Nanobody edits against a DUF2383 domain-containing protein from Lachnospiraceae

Target sequence: MLNDYELLNRIHKNTQMGLETLPLLSMRAEDTTFRDTIRKQITEYRDLNRKAERLMRDSGFEVQSVSPMAKMSATVMTNVKTLMDTSTSHLAEIVIQGSNMGVTQITRAMHRSRPGDASVRALADQLLRAEEKNIKALREFL

Starting nanobody (VHH): EVQLVESGGGVVQPGGSLRLSCVASRIDVSDYLMAWYRQTPGNQRDWLATIFISGNTEYADSVKGRFTVSRDNAKNTVYLQMNSLRPEDTALYYCRDLGFDYWGQGTLVTVSS

Predicted starting complex, target first:
Amino acid sequence: MLNDYELLNRIHKNTQMGLETLPLLSMRAEDTTFRDTIRKQITEYRDLNRKAERLMRDSGFEVQSVSPMAKMSATVMTNVKTLMDTSTSHLAEIVIQGSNMGVTQITRAMHRSRPGDASVRALADQLLRAEEKNIKALREFL
Amino acid sequence: EVQLVESGGGVVQPGGSLRLSCVASRIDVSDYLMAWYRQTPGNQRDWLATIFISGNTEYADSVKGRFTVSRDNAKNTVYLQMNSLRPEDTALYYCRDLGFDYWGQGTLVTVSS
Repeated sequence: MLNDYELLNRIHKNTQMGLETLPLLSMRAEDTTFRDTIRKQITEYRDLNRKAERLMRDSGFEVQSVSPMAKMSATVMTNVKTLMDTSTSHLAEIVIQGSNMGVTQITRAMHRSRPGDASVRALADQLLRAEEKNIKALREFL
Repeated sequence: EVQLVESGGGVVQPGGSLRLSCVASRIDVSDYLMAWYRQTPGNQRDWLATIFISGNTEYADSVKGRFTVSRDNAKNTVYLQMNSLRPEDTALYYCRDLGFDYWGQGTLVTVSS
């Protein structure tokens, strides 16, 4: 029960961070193919974020538990606004680094919740596949 | 297709207040970063304020303390409350969906003595 909440909360937090960070990075890019790639990732994260919220509600968990990310949003805005190198290659590298961090965090949370709910684990698997696909797609811009 | 429709512009005296509205369709304003910009003739659009999915807000230095961005998810609307207006705030004001990069048509604000 608590392990399922931790995994579900991690999925929600990571997808929300992506939904707030990716648009800011995309605004700094001039390459329209890169921007289109980011739009696809935004759509995927929205779907996963919505599914995580539904599972939280269906399980009686409070969605508001992700409030610590509000402070991080201001920090991300400042970091993106002050980037010195906004080449498409560098922006792609930043997104890849974030996706790799996300893979690590989700994988660790899955191991902690090993006997957990099948629906929550399926959602975690979906997020991991999305992150791996997104990393592969973004390598084309390095 | 996403549509953003701004309203609430008008003529106001210096020191006055206005509240602008941006009604969205085909997206939920709570799902994406929403921002306000303004443009004077012959210039690029200047960023003013952003509201994040988390509800956190950021402002350009020129408007910080005077302008407040907010949203009403039930009405699918983003607001810009503008206080202590100055003649230099005269501009066409736009809202923008940062997720898919859509713009509204703009609403004109004129601050004149």

The site was mostly helical. It included the target's Leu19, Glu20, Pro23 and Leu24, a basic stretch with Arg39, Arg46 and Arg50, and a surface running from Ala70 through Met77 to Lys81. Numbering is sequential along each chain and follows no antibody scheme.

All structures and outcomes were computed rather than measured, with each edit judged by how a structure predictor scored the interface. Each round edited the parent, the best binder so far, and edits were carried forward only where stated.

Round 1. E58N changed the binder's CDR2 Glu58, which rested against target Ala74 and Met77. Predicted affinity decreased sharply, and no reliable complex emerged. Asparagine is shorter and uncharged, but without a pose the cause remained unclear.

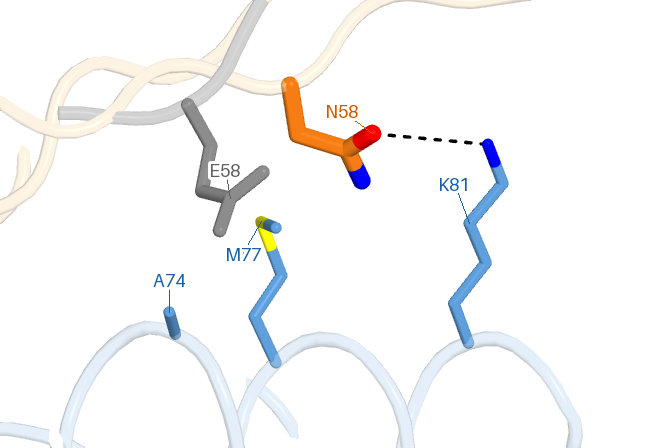
E58N near Ala74, Met77 and Lys81, with the old side chain gray, the new one orange and target residues blue. Here and below, any dashes link polar atoms that lie close in one sampled model; the text goes by what most predictions agree on, which may be fewer bonds.

Round 2. Y32S replaced a CDR1 tyrosine that lay against target Ile42 and Arg46 and hydrogen-bonded to the latter. The variant ranked higher and became the parent. Ser32 kept a hydrogen bond to Arg46, while binder Asp31 and Gly99 gained backbone hydrogen bonds with target Arg46 and Arg39, respectively. Removing the ring may have let both loops settle closer.

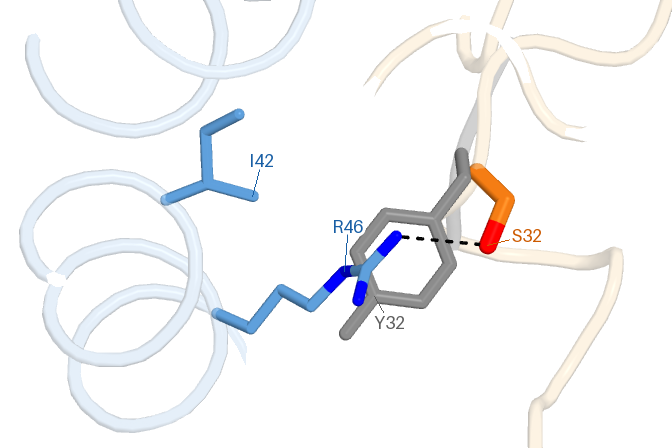
Y32S beside target Ile42 and Arg46.

Round 3. D28W + L33V altered CDR1, where Asp28 formed a salt bridge with target Arg50 and Leu33 touched target Glu20, Pro23 and Leu24. The pair came out ahead in the prediction and was carried forward. Trp28 lay against Arg50, Val33 retained Glu20 and Pro23, and binder Ser30 gained a hydrogen bond to Arg50. An aromatic ring can pair well with arginine, though this round could not divide the credit.

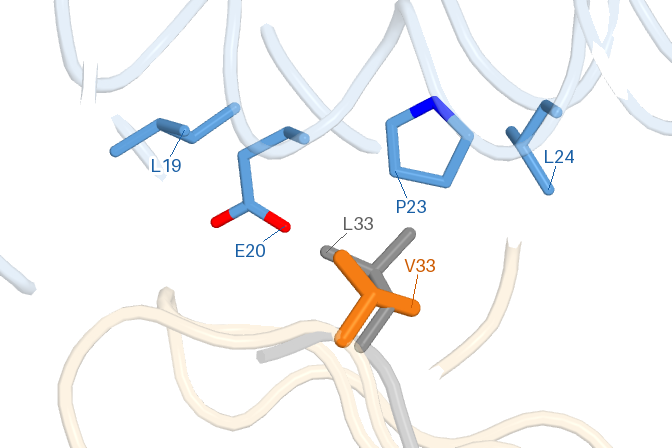
L33V with target Leu19, Glu20, Pro23 and Leu24.

Round 4. W28D + I53P + N56S + E58N involved four contacts with the target: Trp28 with Arg50, Ile53 with Gln16, Leu19 and Glu20, Asn56 with Ala70 and Met77, and Glu58, by now, with Lys81 through a salt bridge. The variant was inferior by the score. Asp28 regained its salt bridge, Ser56 held only Ala70, and Asn58 touched Met77 instead of Lys81. Pro53 lost Gln16 and the backbone hydrogen bond to Glu20, which proline cannot donate. No single loss could be blamed.

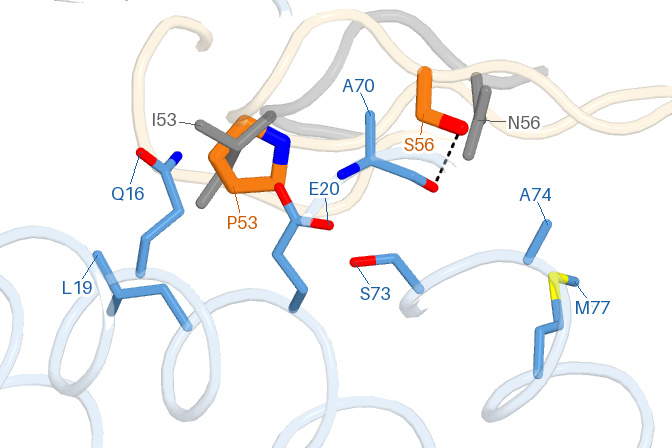
I53P and N56S near target Leu19, Glu20, Ala70 and Met77.

Round 5. S54D + D97G + L98P + D101L changed CDR2 and CDR3. Ser54 had hydrogen-bonded to target Glu20, Leu98 had touched Pro23 and Met27, and the aspartates had paired with Arg35, Arg39 and Arg46. The model found binding far less likely and gave no dependable pose. Placing an acid beside Glu20 and removing the arginines' partners were both plausible causes.

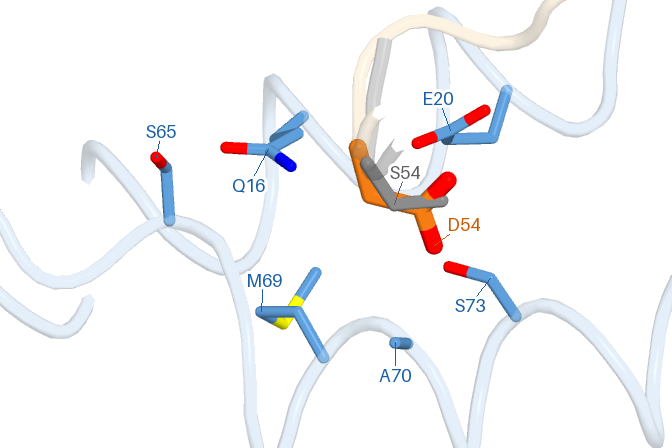
S54D laid onto the parent's pose, near target Gln16, Glu20 and Ala70.

Round 6. W28D alone removed the tryptophan lying against target Arg50. It ranked lower. The salt bridge to Arg50 returned, but binder Ser30 lost its hydrogen bond there, and CDR2 contacts with target Ala70 and Met77 thinned. In this parent, tryptophan apparently supported the wider interface better.

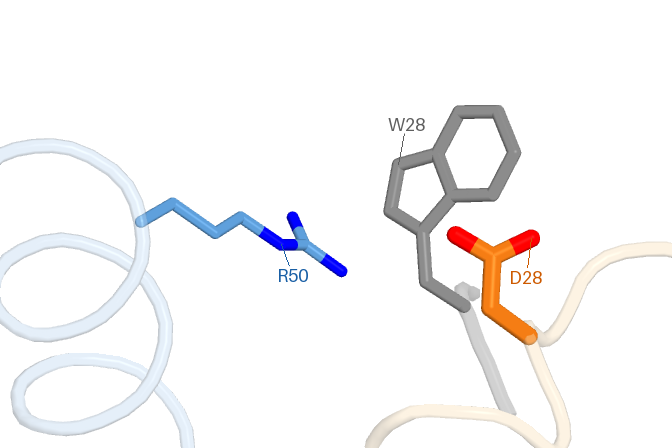
W28D beside target Arg50.

Round 7. F100Y added a hydroxyl to the CDR3 phenylalanine that sat against target Arg39 and Ile42. Predicted affinity decreased steeply, with no trustworthy pose. The ring may have occupied a spot with no room or partner for a polar tip.

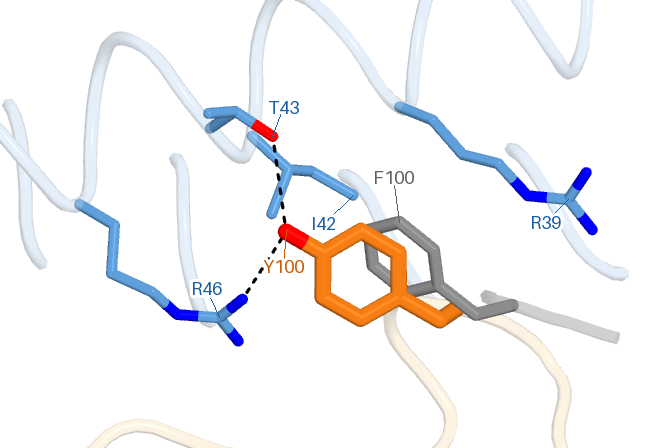
F100Y among target Arg39, Ile42, Thr43 and Arg46.

Round 8. F100V put a small branched side chain in place of the same ring. This came out behind in the prediction. Val100 only grazed target Arg39, Thr43 and Arg46 and missed Ile42. Together with round 7, this suggested a need for both reach and a nonpolar ring.

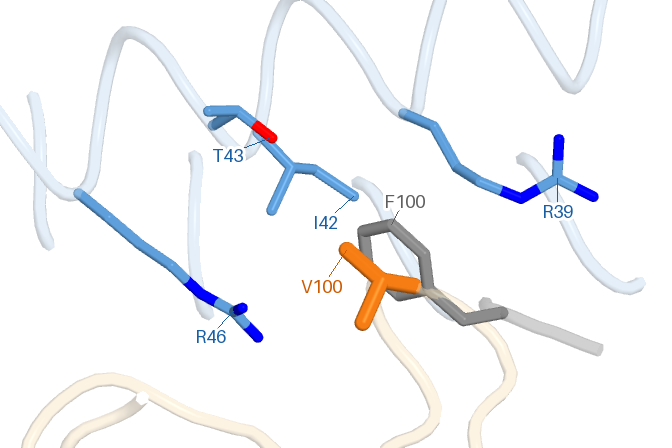
F100V among target Arg39, Ile42, Thr43 and Arg46.

Round 9. S54K + R96L + D97W + F100Y replaced the binder's contacts with target Glu20, Met27, Arg46 and Arg39/Ile42, respectively. Arg96 had also sat near the like-charged target Arg35. The variant was far inferior by the score and could not be placed with confidence. Tyr100 had been damaging alone, so little could be inferred about the other edits.

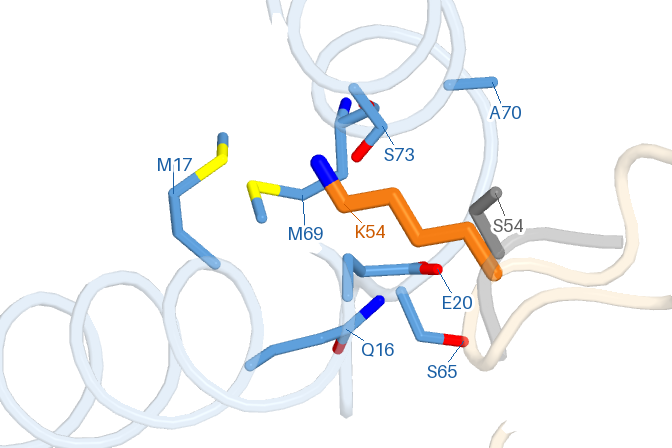
S54K laid onto the parent's pose, near target Gln16, Glu20 and Ala70.

Round 10. I53P + E58N changed the isoleucine touching target Gln16, Leu19 and Glu20 and the glutamate paired with target Lys81. By the model, this variant was less likely to bind. Pro53 kept Leu19 and Glu20, but Asn58 merely brushed Met77. The lost salt bridge and backbone hydrogen bond seemingly went uncompensated.

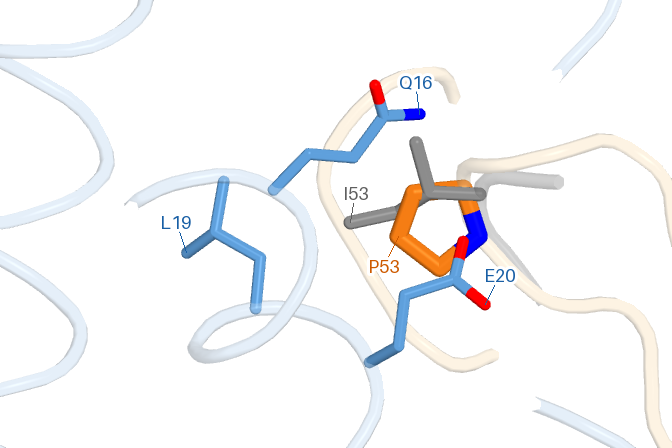
I53P with target Gln16, Leu19 and Glu20.

Round 11. W28D + S32R + V33M + I53V altered Trp28 on target Arg50, Ser32 bonded to Arg46, Val33 on Glu20 and Pro23, and Ile53 on Gln16, Leu19 and Glu20. It ranked far lower, without a credible complex. Arg32 would have brought bulk and positive charge beside target Arg46, a likely but unisolated liability.

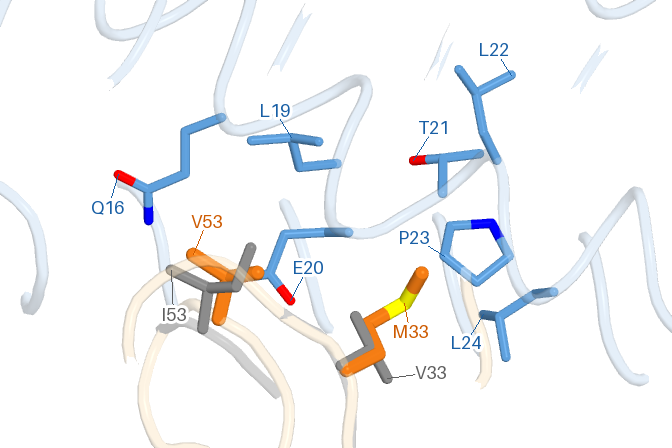
I53V and V33M laid onto the parent's pose, near target Leu19, Glu20 and Pro23.

Round 12. S32R + V33M + F52Y + I53S changed three of those positions along with Phe52, which touched target Leu24 and Met77. Predicted affinity decreased greatly, and the pose was uncertain. Besides the possible repulsion at Arg32, the two new hydroxyls may have suited the largely nonpolar surface poorly.

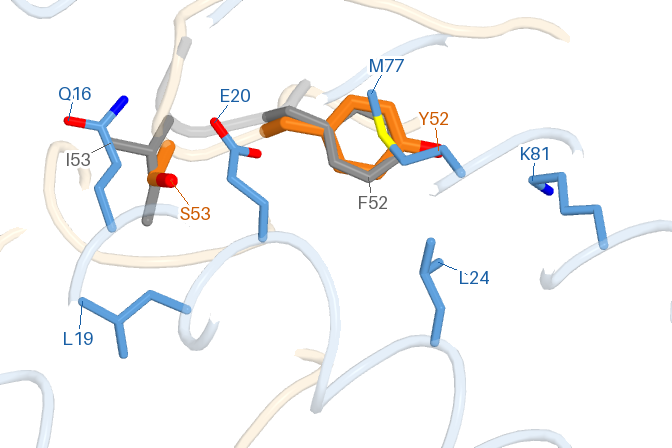
F52Y and I53S laid onto the parent's pose, near target Leu19, Glu20, Leu24 and Met77.

Round 13. S30R + S32R + V33T + I53P replaced the serines bonded to target Arg50 and Arg46, plus two nonpolar residues flanking target Glu20. The design came out far behind, with no reliable placement. Two added arginines facing a basic patch suggested repulsion, although neither was tested alone.

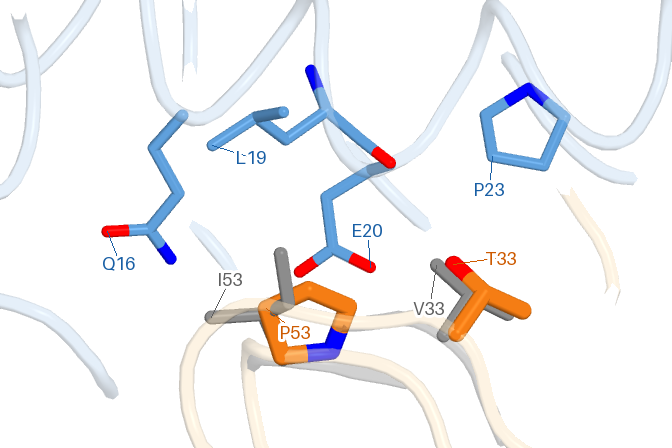
I53P and V33T laid onto the parent's pose, near target Leu19, Glu20 and Pro23.

Round 14. W28D + I53P + N56G + E58N revisited the binder's contacts with target Arg50, Gln16/Leu19/Glu20, Ala70/Met77 and Lys81. It was superior by the score and became the parent. Asp28 paired with Arg50, Pro53 lay on Leu19 and Glu20, and Gly56 scarcely met Ala70. Asn58 now hydrogen-bonded to the Ala74 backbone and touched Met77, while binder framework Trp47 gained Met77 and Lys81. Only glycine in place of serine at 56 separated this design from round 4. Its small size or flexibility probably let Asn58 seat against the helix.

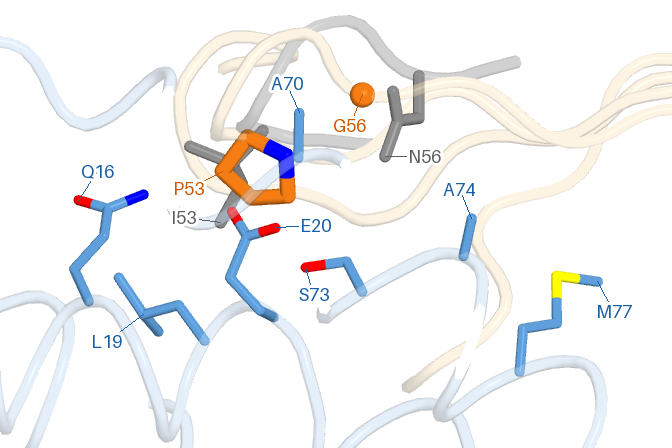
I53P and N56G near target Leu19, Glu20, Ala70 and Met77.

Round 15. S32Y + P53V + G56N + N58E changed Ser32 at target Arg46, Pro53 at Leu19 and Glu20, Gly56 near Ala70, and Asn58 at Ala74 and Met77. The model judged binding much less likely and offered no firm pose. Undoing both the Ser32 gain and the Gly56/Asn58 pairing may have contributed.

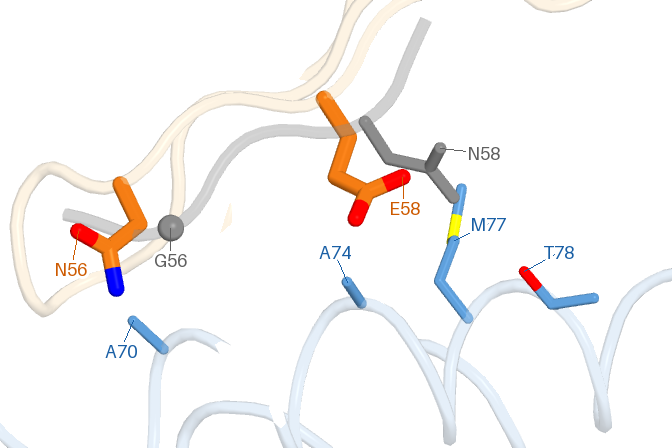
N58E and G56N near target Ala70, Ala74, Met77 and Thr78.

The round 14 design was the best overall. It carried Y32S + L33V + I53P + N56G + E58N, had a confidently predicted interface and ranked far above the start.

Final sequence: EVQLVESGGGVVQPGGSLRLSCVASRIDVSDSVMAWYRQTPGNQRDWLATIFPSGGTNYADSVKGRFTVSRDNAKNTVYLQMNSLRPEDTALYYCRDLGFDYWGQGTLVTVSS

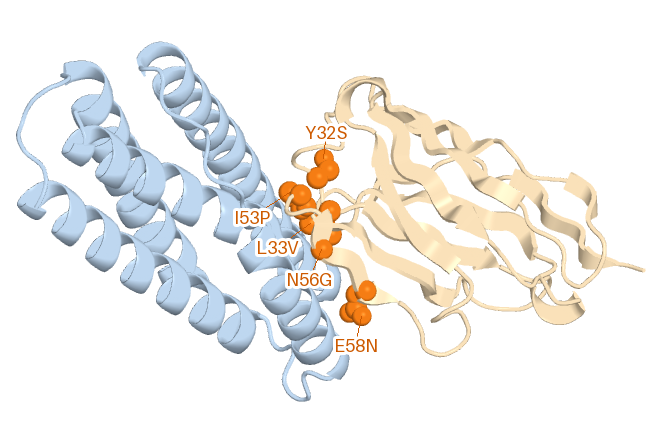
The final complex, with the target pale blue, the binder pale orange and side chains differing from the start as orange spheres.

Against target Arg46 and Arg50, the predictions favored an acidic and small polar CDR1 surface, provided by Asp31 and Ser32. Binder position 28 depended on context: tryptophan beat aspartate in a direct comparison, yet the best design used aspartate. In CDR3, they favored Phe100 on target Arg39 and Ile42, with Leu98 on Met27.

Around target Leu19, Glu20, Pro23 and Leu24, the favored design placed nonpolar Val33, Phe52 and Pro53, with Ser54 hydrogen-bonding to Glu20. Binder Trp47, Thr50, Phe52 and Asn58 covered target Met77, and Asn58 appeared in an improved design only alongside Gly56.

The predictions disfavored tyrosine or valine at binder position 100 and a lone E58N. Less certainly, because these edits came in groups, they argued against arginines facing the basic patch, charged replacements for Ser54 and extra hydroxyls at positions 52 and 53.